# Substitutions in a minibinder against a Veillonella Panacea domain protein

The target is the antitoxin SocA-like Panacea domain-containing protein from Veillonella.

Target sequence: MAKAIDVAKFFIEIVANSPNEDAITNLRLNKLLYFAQAGSVSSLGYTLIEEDFEAWDLGPVVKSVYKTFKEYGRNGIVNQSFDRQALTKDEQLYLLDILRKYSTMSTSSLVNKSHEKGTPWYEVYYSTEDKIIPKHRITEYYGHIETVDKFTLPFTEKDFVGTRDESNHLVLPQEYDYAE

Starting binder: VRRGERPLHTVLFRADGHLITAEIFREGDRLAVLLSIDDGRPFRVPEPFAEEVIAIARRVLRRR

This is the structural model for those sequences.
Amino acid sequence: MAKAIDVAKFFIEIVANSPNEDAITNLRLNKLLYFAQAGSVSSLGYTLIEEDFEAWDLGPVVKSVYKTFKEYGRNGIVNQSFDRQALTKDEQLYLLDILRKYSTMSTSSLVNKSHEKGTPWYEVYYSTEDKIIPKHRITEYYGHIETVDKFTLPFTEKDFVGTRDESNHLVLPQEYDYAE
Amino acid sequence: VRRGERPLHTVLFRADGHLITAEIFREGDRLAVLLSIDDGRPFRVPEPFAEEVIAIARRVLRRR
Repeated sequence: MAKAIDVAKFFIEIVANSPNEDAITNLRLNKLLYFAQAGSVSSLGYTLIEEDFEAWDLGPVVKSVYKTFKEYGRNGIVNQSFDRQALTKDEQLYLLDILRKYSTMSTSSLVNKSHEKGTPWYEVYYSTEDKIIPKHRITEYYGHIETVDKFTLPFTEKDFVGTRDESNHLVLPQEYDYAE
Repeated sequence: VRRGERPLHTVLFRADGHLITAEIFREGDRLAVLLSIDDGRPFRVPEPFAEEVIAIARRVLRRR
């Protein structure tokens, strides 16, 4: 298992270092943590995140992570780096797959997905006095529903066709200069 | 990789009818790789795949 803060810092650092992506907010961060937990047994074979999620109005939250980044309000979180020794290589690969899967979904769509009737959040939020969402409910509910495709390289060396020069112009290998 | 940073190398591949652009950047003492497929958004390549792309790039750039 990993600490939620170490997973959170992984997401923050990777998103901050990706071109054309806005910095991750505290709200979005907690939804990504939740779906990383949700898919972890299917992809890693074990529950990833040590801490429990709580059922809050805007979806599942790890309280310690929320408090750590509360100062950012609604703004993107910056200047965080994850501890390379706190996450295994398999965990880091899995978290990149999580980022890739959910990158096209808005924060509101992630919230809505966590709120659907019959979800662990829904059951706890509407039917218990305690806001703790048991880990086993998350992993059992999502186990075969929230599968994450593993990254594979979409090419081999044989697929090489050229480079771009310092002026961003296409440079073809010499053997292709006379193919026309 | 910082917004607007220029790559050290840009290497192109054609696979399954797509143009795949691999951009190699320096991040401190390490190299990072971003891929894009056609007009899609660049995304970070995870290790060890980034190391594989860098190795390919070294081989194809050496042929020049």

All structures and binding effects here are computed rather than measured, so experiments could tell a different story.

## A15K/E47Y

In the starting binder, our first baseline, Ala15 rests against target Phe155 and Asp159, while Glu47 has no steady partner. What does A15K/E47Y do?

Predicted binding is essentially unchanged, and the baseline stays. Lys15 keeps the Asp159 contact without forming a salt bridge and loses Phe155. Tyr47 finds no partner either.

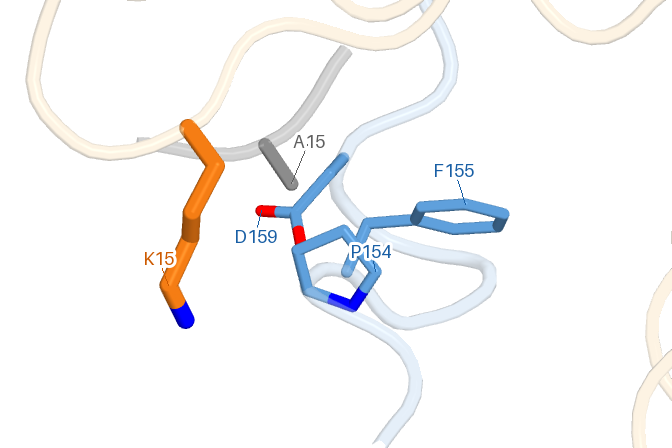
A15K beside target Pro154, Phe155 and Asp159, with the old side chain gray, the new one orange and target residues blue. The close-ups each come from a single predicted structure, whose polar contacts are dashed; the description keeps to bonds found in a majority of the models.

## I56L

Ile56, in the binder's helix, lies against target Glu157. Can its isomer leucine stand in?

The substitution is computed to be unfavorable and is dropped. The candidate has no reliable placement, so its contacts cannot be read; the position may be sensitive to side-chain branching.

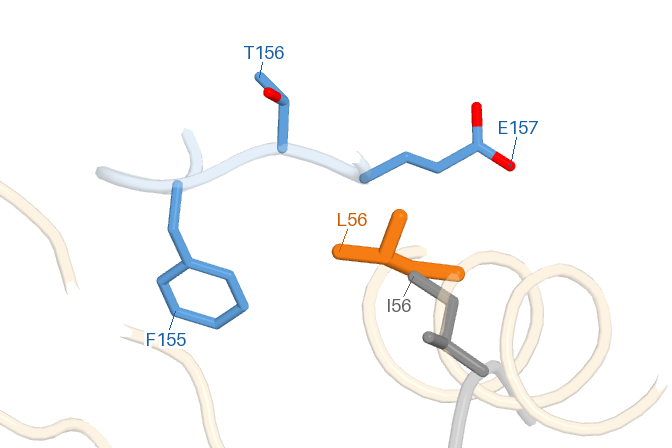
I56L near target Phe155, Thr156 and Glu157.

## V11Q/V53F

Binder Val11 touches target Phe160, and Val53 touches target Leu153 and Phe155. How does V11Q/V53F fare?

This candidate is predicted to bind far more weakly and is discarded. No clear bound arrangement emerges. Polar glutamine may suit Phe160 poorly, or phenylalanine may crowd the helix face.

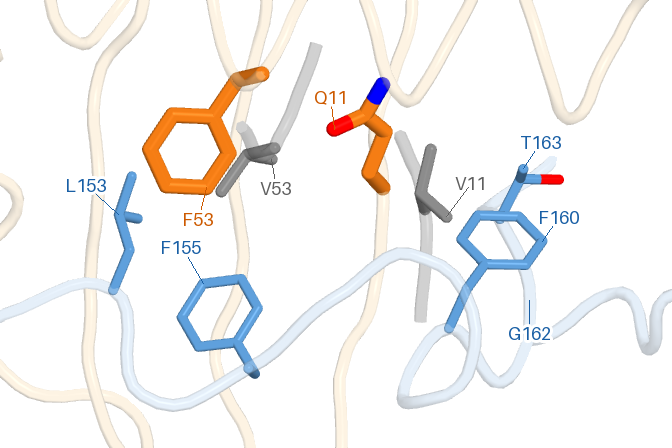
V11Q and V53F with target Leu153, Phe155 and Phe160.

## V11L/F49I

Binder Val11 still meets target Phe160, while helix residue Phe49 meets target Phe151, Thr152 and Leu153. What follows from V11L/F49I?

The pair is computed to be favorable and enters the baseline. Leu11 keeps Phe160, and Ile49 touches target Leu93 and Phe151. The binder shifts, its Arg44 gaining a salt bridge to target Glu13 and a backbone hydrogen bond to Ser18. Reshaped hydrophobic contacts may allow better seating, though neither substitution is tested alone.

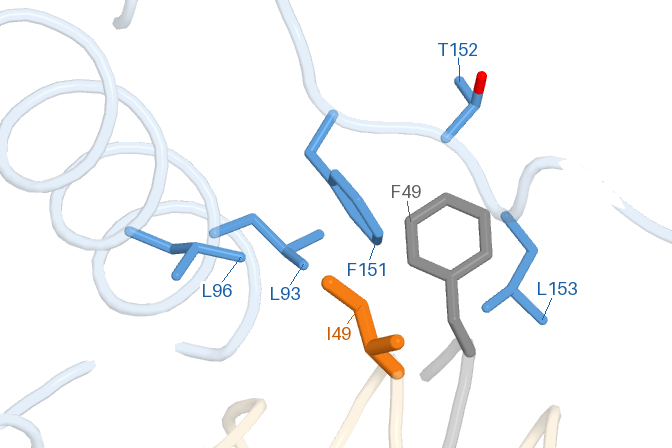
F49I among target Leu93, Leu96, Phe151 and Leu153.

## R26M/P46M

Binder Arg26 makes no lasting contact, whereas loop residue Pro46 nestles against target Phe10, Gln92 and Leu96. What if both become methionine?

Much weaker binding is predicted, so neither is kept. The binder's placement becomes uncertain. Proline's rigid ring plausibly shapes the turn into the helix, although losing Arg26 could also matter.

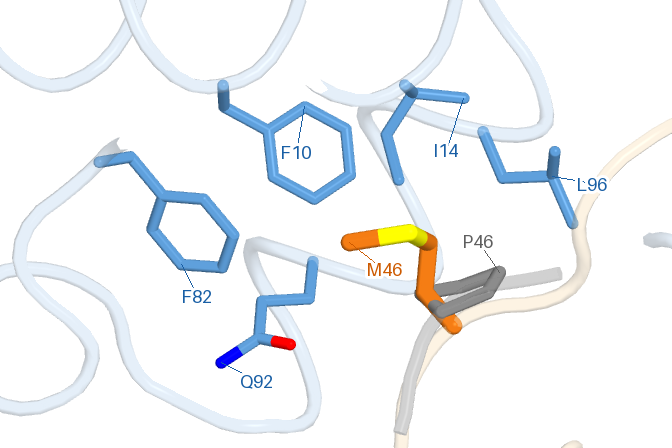
P46M overlaid on the baseline pose, near target Phe10, Gln92 and Leu96.

## L8F

Leu8, on the binder's first strand, has no steady target contact. Does phenylalanine change anything?

The computed effect is neutral, and Leu8 stays. Phe8 also lacks a partner, which probably explains this, despite a new contact between binder Leu61 and target Tyr176.

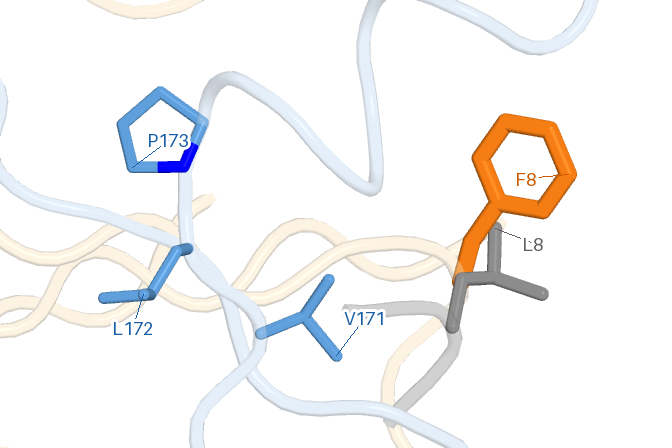
L8F with target Val171, Leu172 and Pro173.

## R41Y

Binder loop residue Arg41 leans on target Asn20. How does tyrosine compare?

R41Y is computed to be strongly unfavorable and is rejected. No dependable pose results. A flexible, positive side chain may suit this target loop, which includes acidic Glu21, better than a stiff ring.

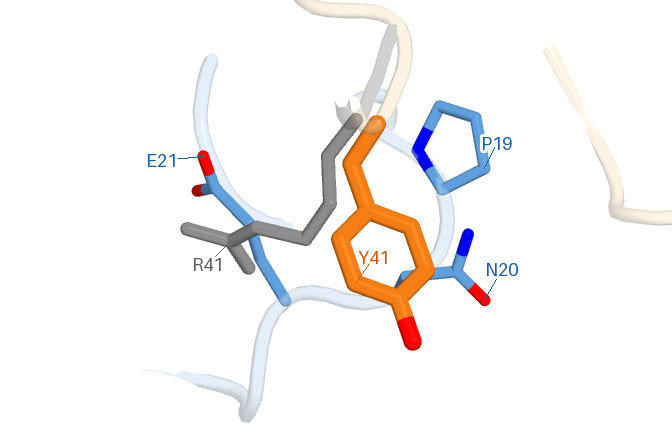
R41Y overlaid on the baseline pose, beside target Pro19, Asn20 and Glu21.

## I20Y/R58L

Ile20, on the binder's second strand, contacts target Phe155, and helix residue Arg58 only grazes target Glu180. What comes of I20Y/R58L?

The candidate is predicted to bind more weakly, leaving the baseline intact. Tyr20 reaches target Pro154 as well as Phe155, while Leu58 has no steady partner. These contacts do not explain the decline.

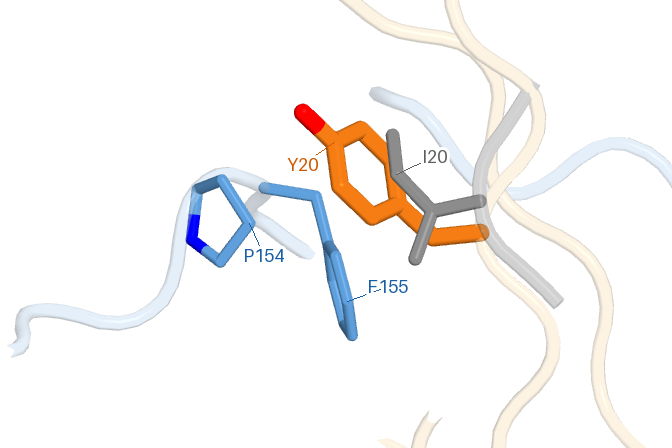
I20Y beside target Pro154 and Phe155.

## F43L

Binder loop residue Phe43 sits against target Phe151. What happens when leucine replaces the ring?

Tighter binding is predicted, and F43L is carried forward. The pose shifts: Leu43 meets target Arg100, binder Ile37 takes up Phe151, and binder Pro46 adds target Ile14 and Phe82. The smaller side chain may let the loop settle more closely, outweighing the lost salt bridge to target Glu13.

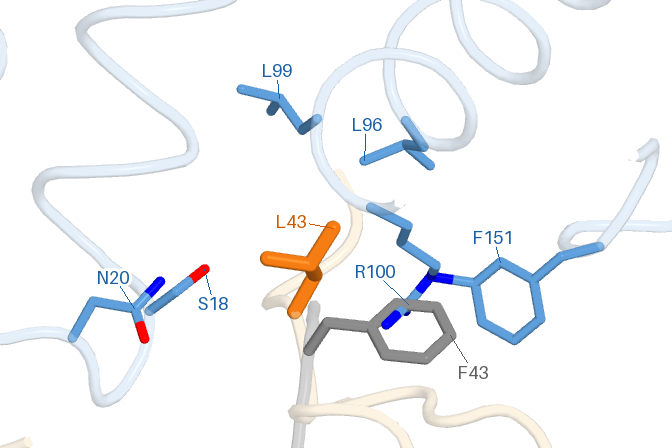
F43L among target Leu96, Arg100 and Phe151.

## R14E/D16T

Binder Arg14 pairs its backbone with that of target Asp159, while Asp16 has no regular contact. What is the effect of R14E/D16T?

It is computed to be highly unfavorable, and the baseline holds. Glu14 preserves the backbone bond, and Thr16 stays unengaged. Repulsion between Glu14 and Asp159 is plausible, but the two substitutions cannot be separated.

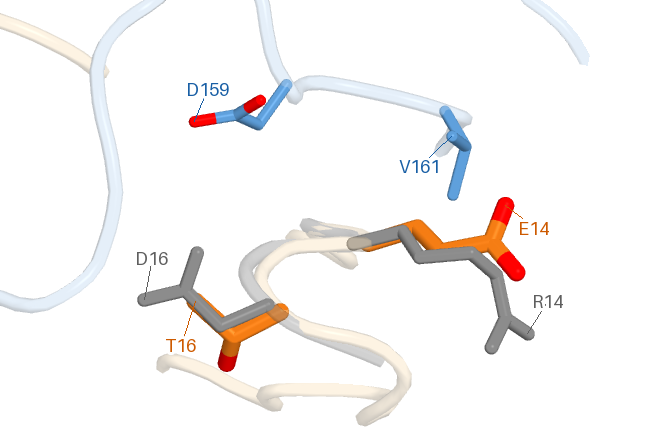
R14E and D16T near target Asp159 and Val161, with the baseline overlaid on the candidate's pose.

## V1M

The binder's N-terminal Val1 just brushes target Asn17. Does methionine make a difference?

This candidate is predicted to bind much more weakly and is set aside. It cannot be placed reliably, and such a marginal original contact does not account for so large an effect.

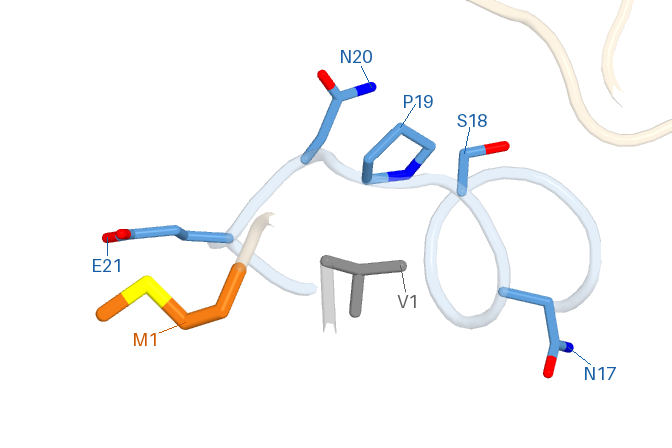
V1M overlaid on the baseline pose, alongside target Asn17 through Glu21.

## F13W

Phe13, on the binder's first strand, fits against target Phe155, Asp159 and Phe160. How does the larger tryptophan do?

F13W is computed to be unfavorable, so phenylalanine remains. Trp13 retains those partners and hydrogen bonds to the backbone of target Thr156. Elsewhere, however, binder Ile37, Pro42 and Arg44 lose their respective contacts with target Phe151, Pro19 and Ser18. Accommodating the ring locally may cost more across the interface.

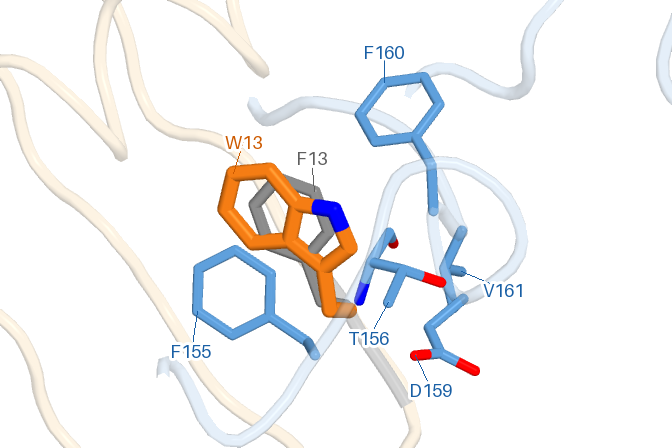
F13W with target Phe155, Thr156, Asp159 and Phe160, the baseline overlaid on the candidate's pose.

## E5Q/R44Y

Binder Glu5 lacks a steady partner; Arg44 touches target Asn17 and bonds through its backbone to Ser18. Where does E5Q/R44Y lead?

The candidate is predicted to bind more tightly and becomes the baseline. Tyr44 keeps both interactions and adds target Ile14, while Gln5 remains free. Covering that hydrophobic residue with a ring may help, though a contribution from E5Q cannot be excluded.

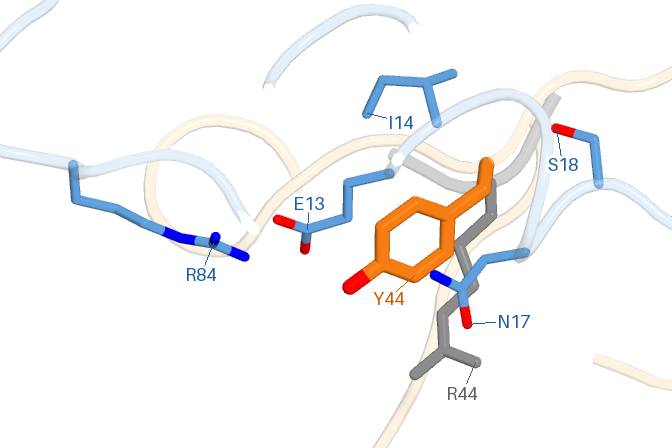
R44Y beside target Ile14, Asn17 and Ser18.

## P46W/R59K

Binder Pro46 contacts target Phe10, Ile14, Phe82 and Leu96, and Arg59 both packs and forms a salt bridge with target Glu157. What does P46W/R59K bring?

The pair is computed to be very unfavorable and is not adopted. Trp46 adds target Arg84 and a hydrogen bond to Gln92, while Lys59 retains only the salt bridge. Binder Leu35 loses target Thr152, and Ile37 loses Arg100 and Phe151. Tryptophan may displace neighboring contacts, but lysine's reduced packing could contribute.

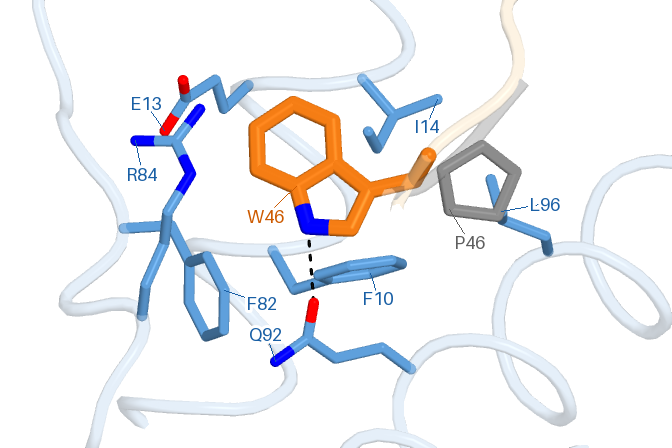
P46W among target Phe10, Ile14, Arg84 and Gln92, with the baseline overlaid on the candidate's pose.

## L12P/Y44R

Binder Leu12 pairs backbones with target Val161 and Gly162 and touches Arg164; Tyr44 engages target Ile14, Asn17 and Ser18. How does L12P/Y44R turn out?

Predicted binding is far weaker, and both substitutions are dropped. No trustworthy pose is found. Proline lacks the amide hydrogen used in strand pairing and probably disrupts it, while restoring arginine may also forfeit the Ile14 contact.

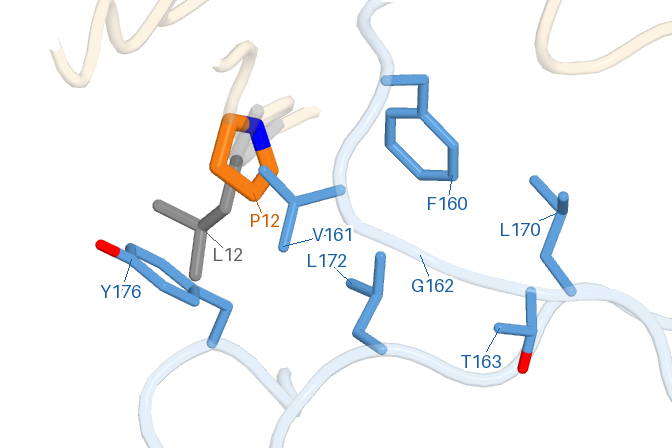
L12P alongside target Phe160, Val161, Gly162 and Thr163.

## V45L

Binder loop residue Val45 touches target Leu96. What does the longer leucine do?

V45L is computed to be favorable and joins the baseline. Leu45 now contacts target Phe151, which binder Ile37 releases, and binder Ala15 and Leu35 gain target Phe155 and Pro154, respectively. The extra reach seems to improve the fit along this hydrophobic target loop.

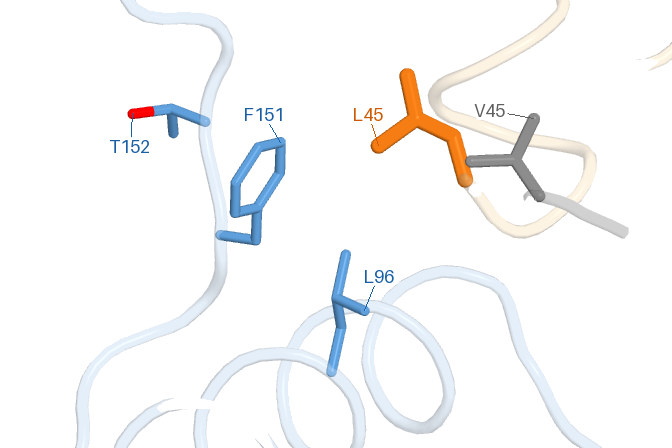
V45L with target Leu96, Phe151 and Thr152.

## L8Y/R59H

Binder Leu8 remains unengaged, while Arg59 lies against target Glu157 in a salt bridge. What results from L8Y/R59H?

The candidate is predicted to bind about as well as the baseline, which stays. Tyr8 finds no partner. His59 packs against Glu157 and hydrogen bonds to it, perhaps compensating for the salt bridge.

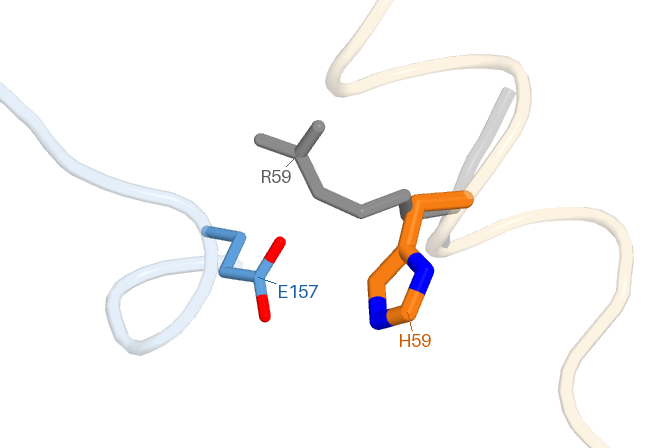
R59H beside target Glu157.

## E5Q/V11L/F43L/R44Y/V45L/F49I

The best design carries these substitutions and is predicted to bind far more tightly than the starting binder, with a confidently modelled interface.

Final sequence: VRRGQRPLHTLLFRADGHLITAEIFREGDRLAVLLSIDDGRPLYLPEPIAEEVIAIARRVLRRR

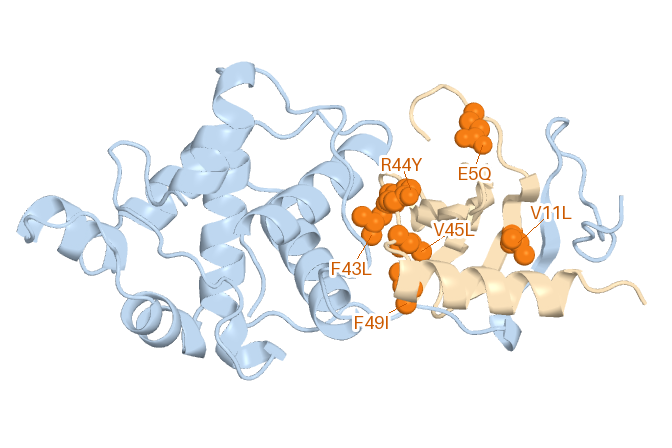
The final complex, with the target pale blue, the binder pale orange and side chains that differ from the start as orange spheres.

The predictions favor a binder strand whose positions 10, 12 and 14 pair with the target backbone between Asp159 and Arg164. Leu11 and Phe13 supply hydrophobic cover for target Phe160, and Phe13 also meets Phe155.

In the binder's loop, they favor leucines at 43 and 45 against target Leu96, Arg100 and Phe151, Tyr44 over target Ile14, and compact Pro46 beside target Phe10. Arg41 is worth retaining, and ends in a salt bridge with target Glu21. The preferred helix presents aliphatic Ile49, Val53 and Ile56 to target Phe151, Leu153 and Phe155, with a polar partner for Glu157 at 59.

The predictions argue against Met1, Trp13, Tyr41 and Leu56 in the binder. Less certainly, because these come from paired substitutions, they disfavor a polar residue at 11, proline at 12, an acid at 14 and extra bulk at 20, 46 or 53. Overall, they reward side chains that fit the whole interface over those that merely add local contacts.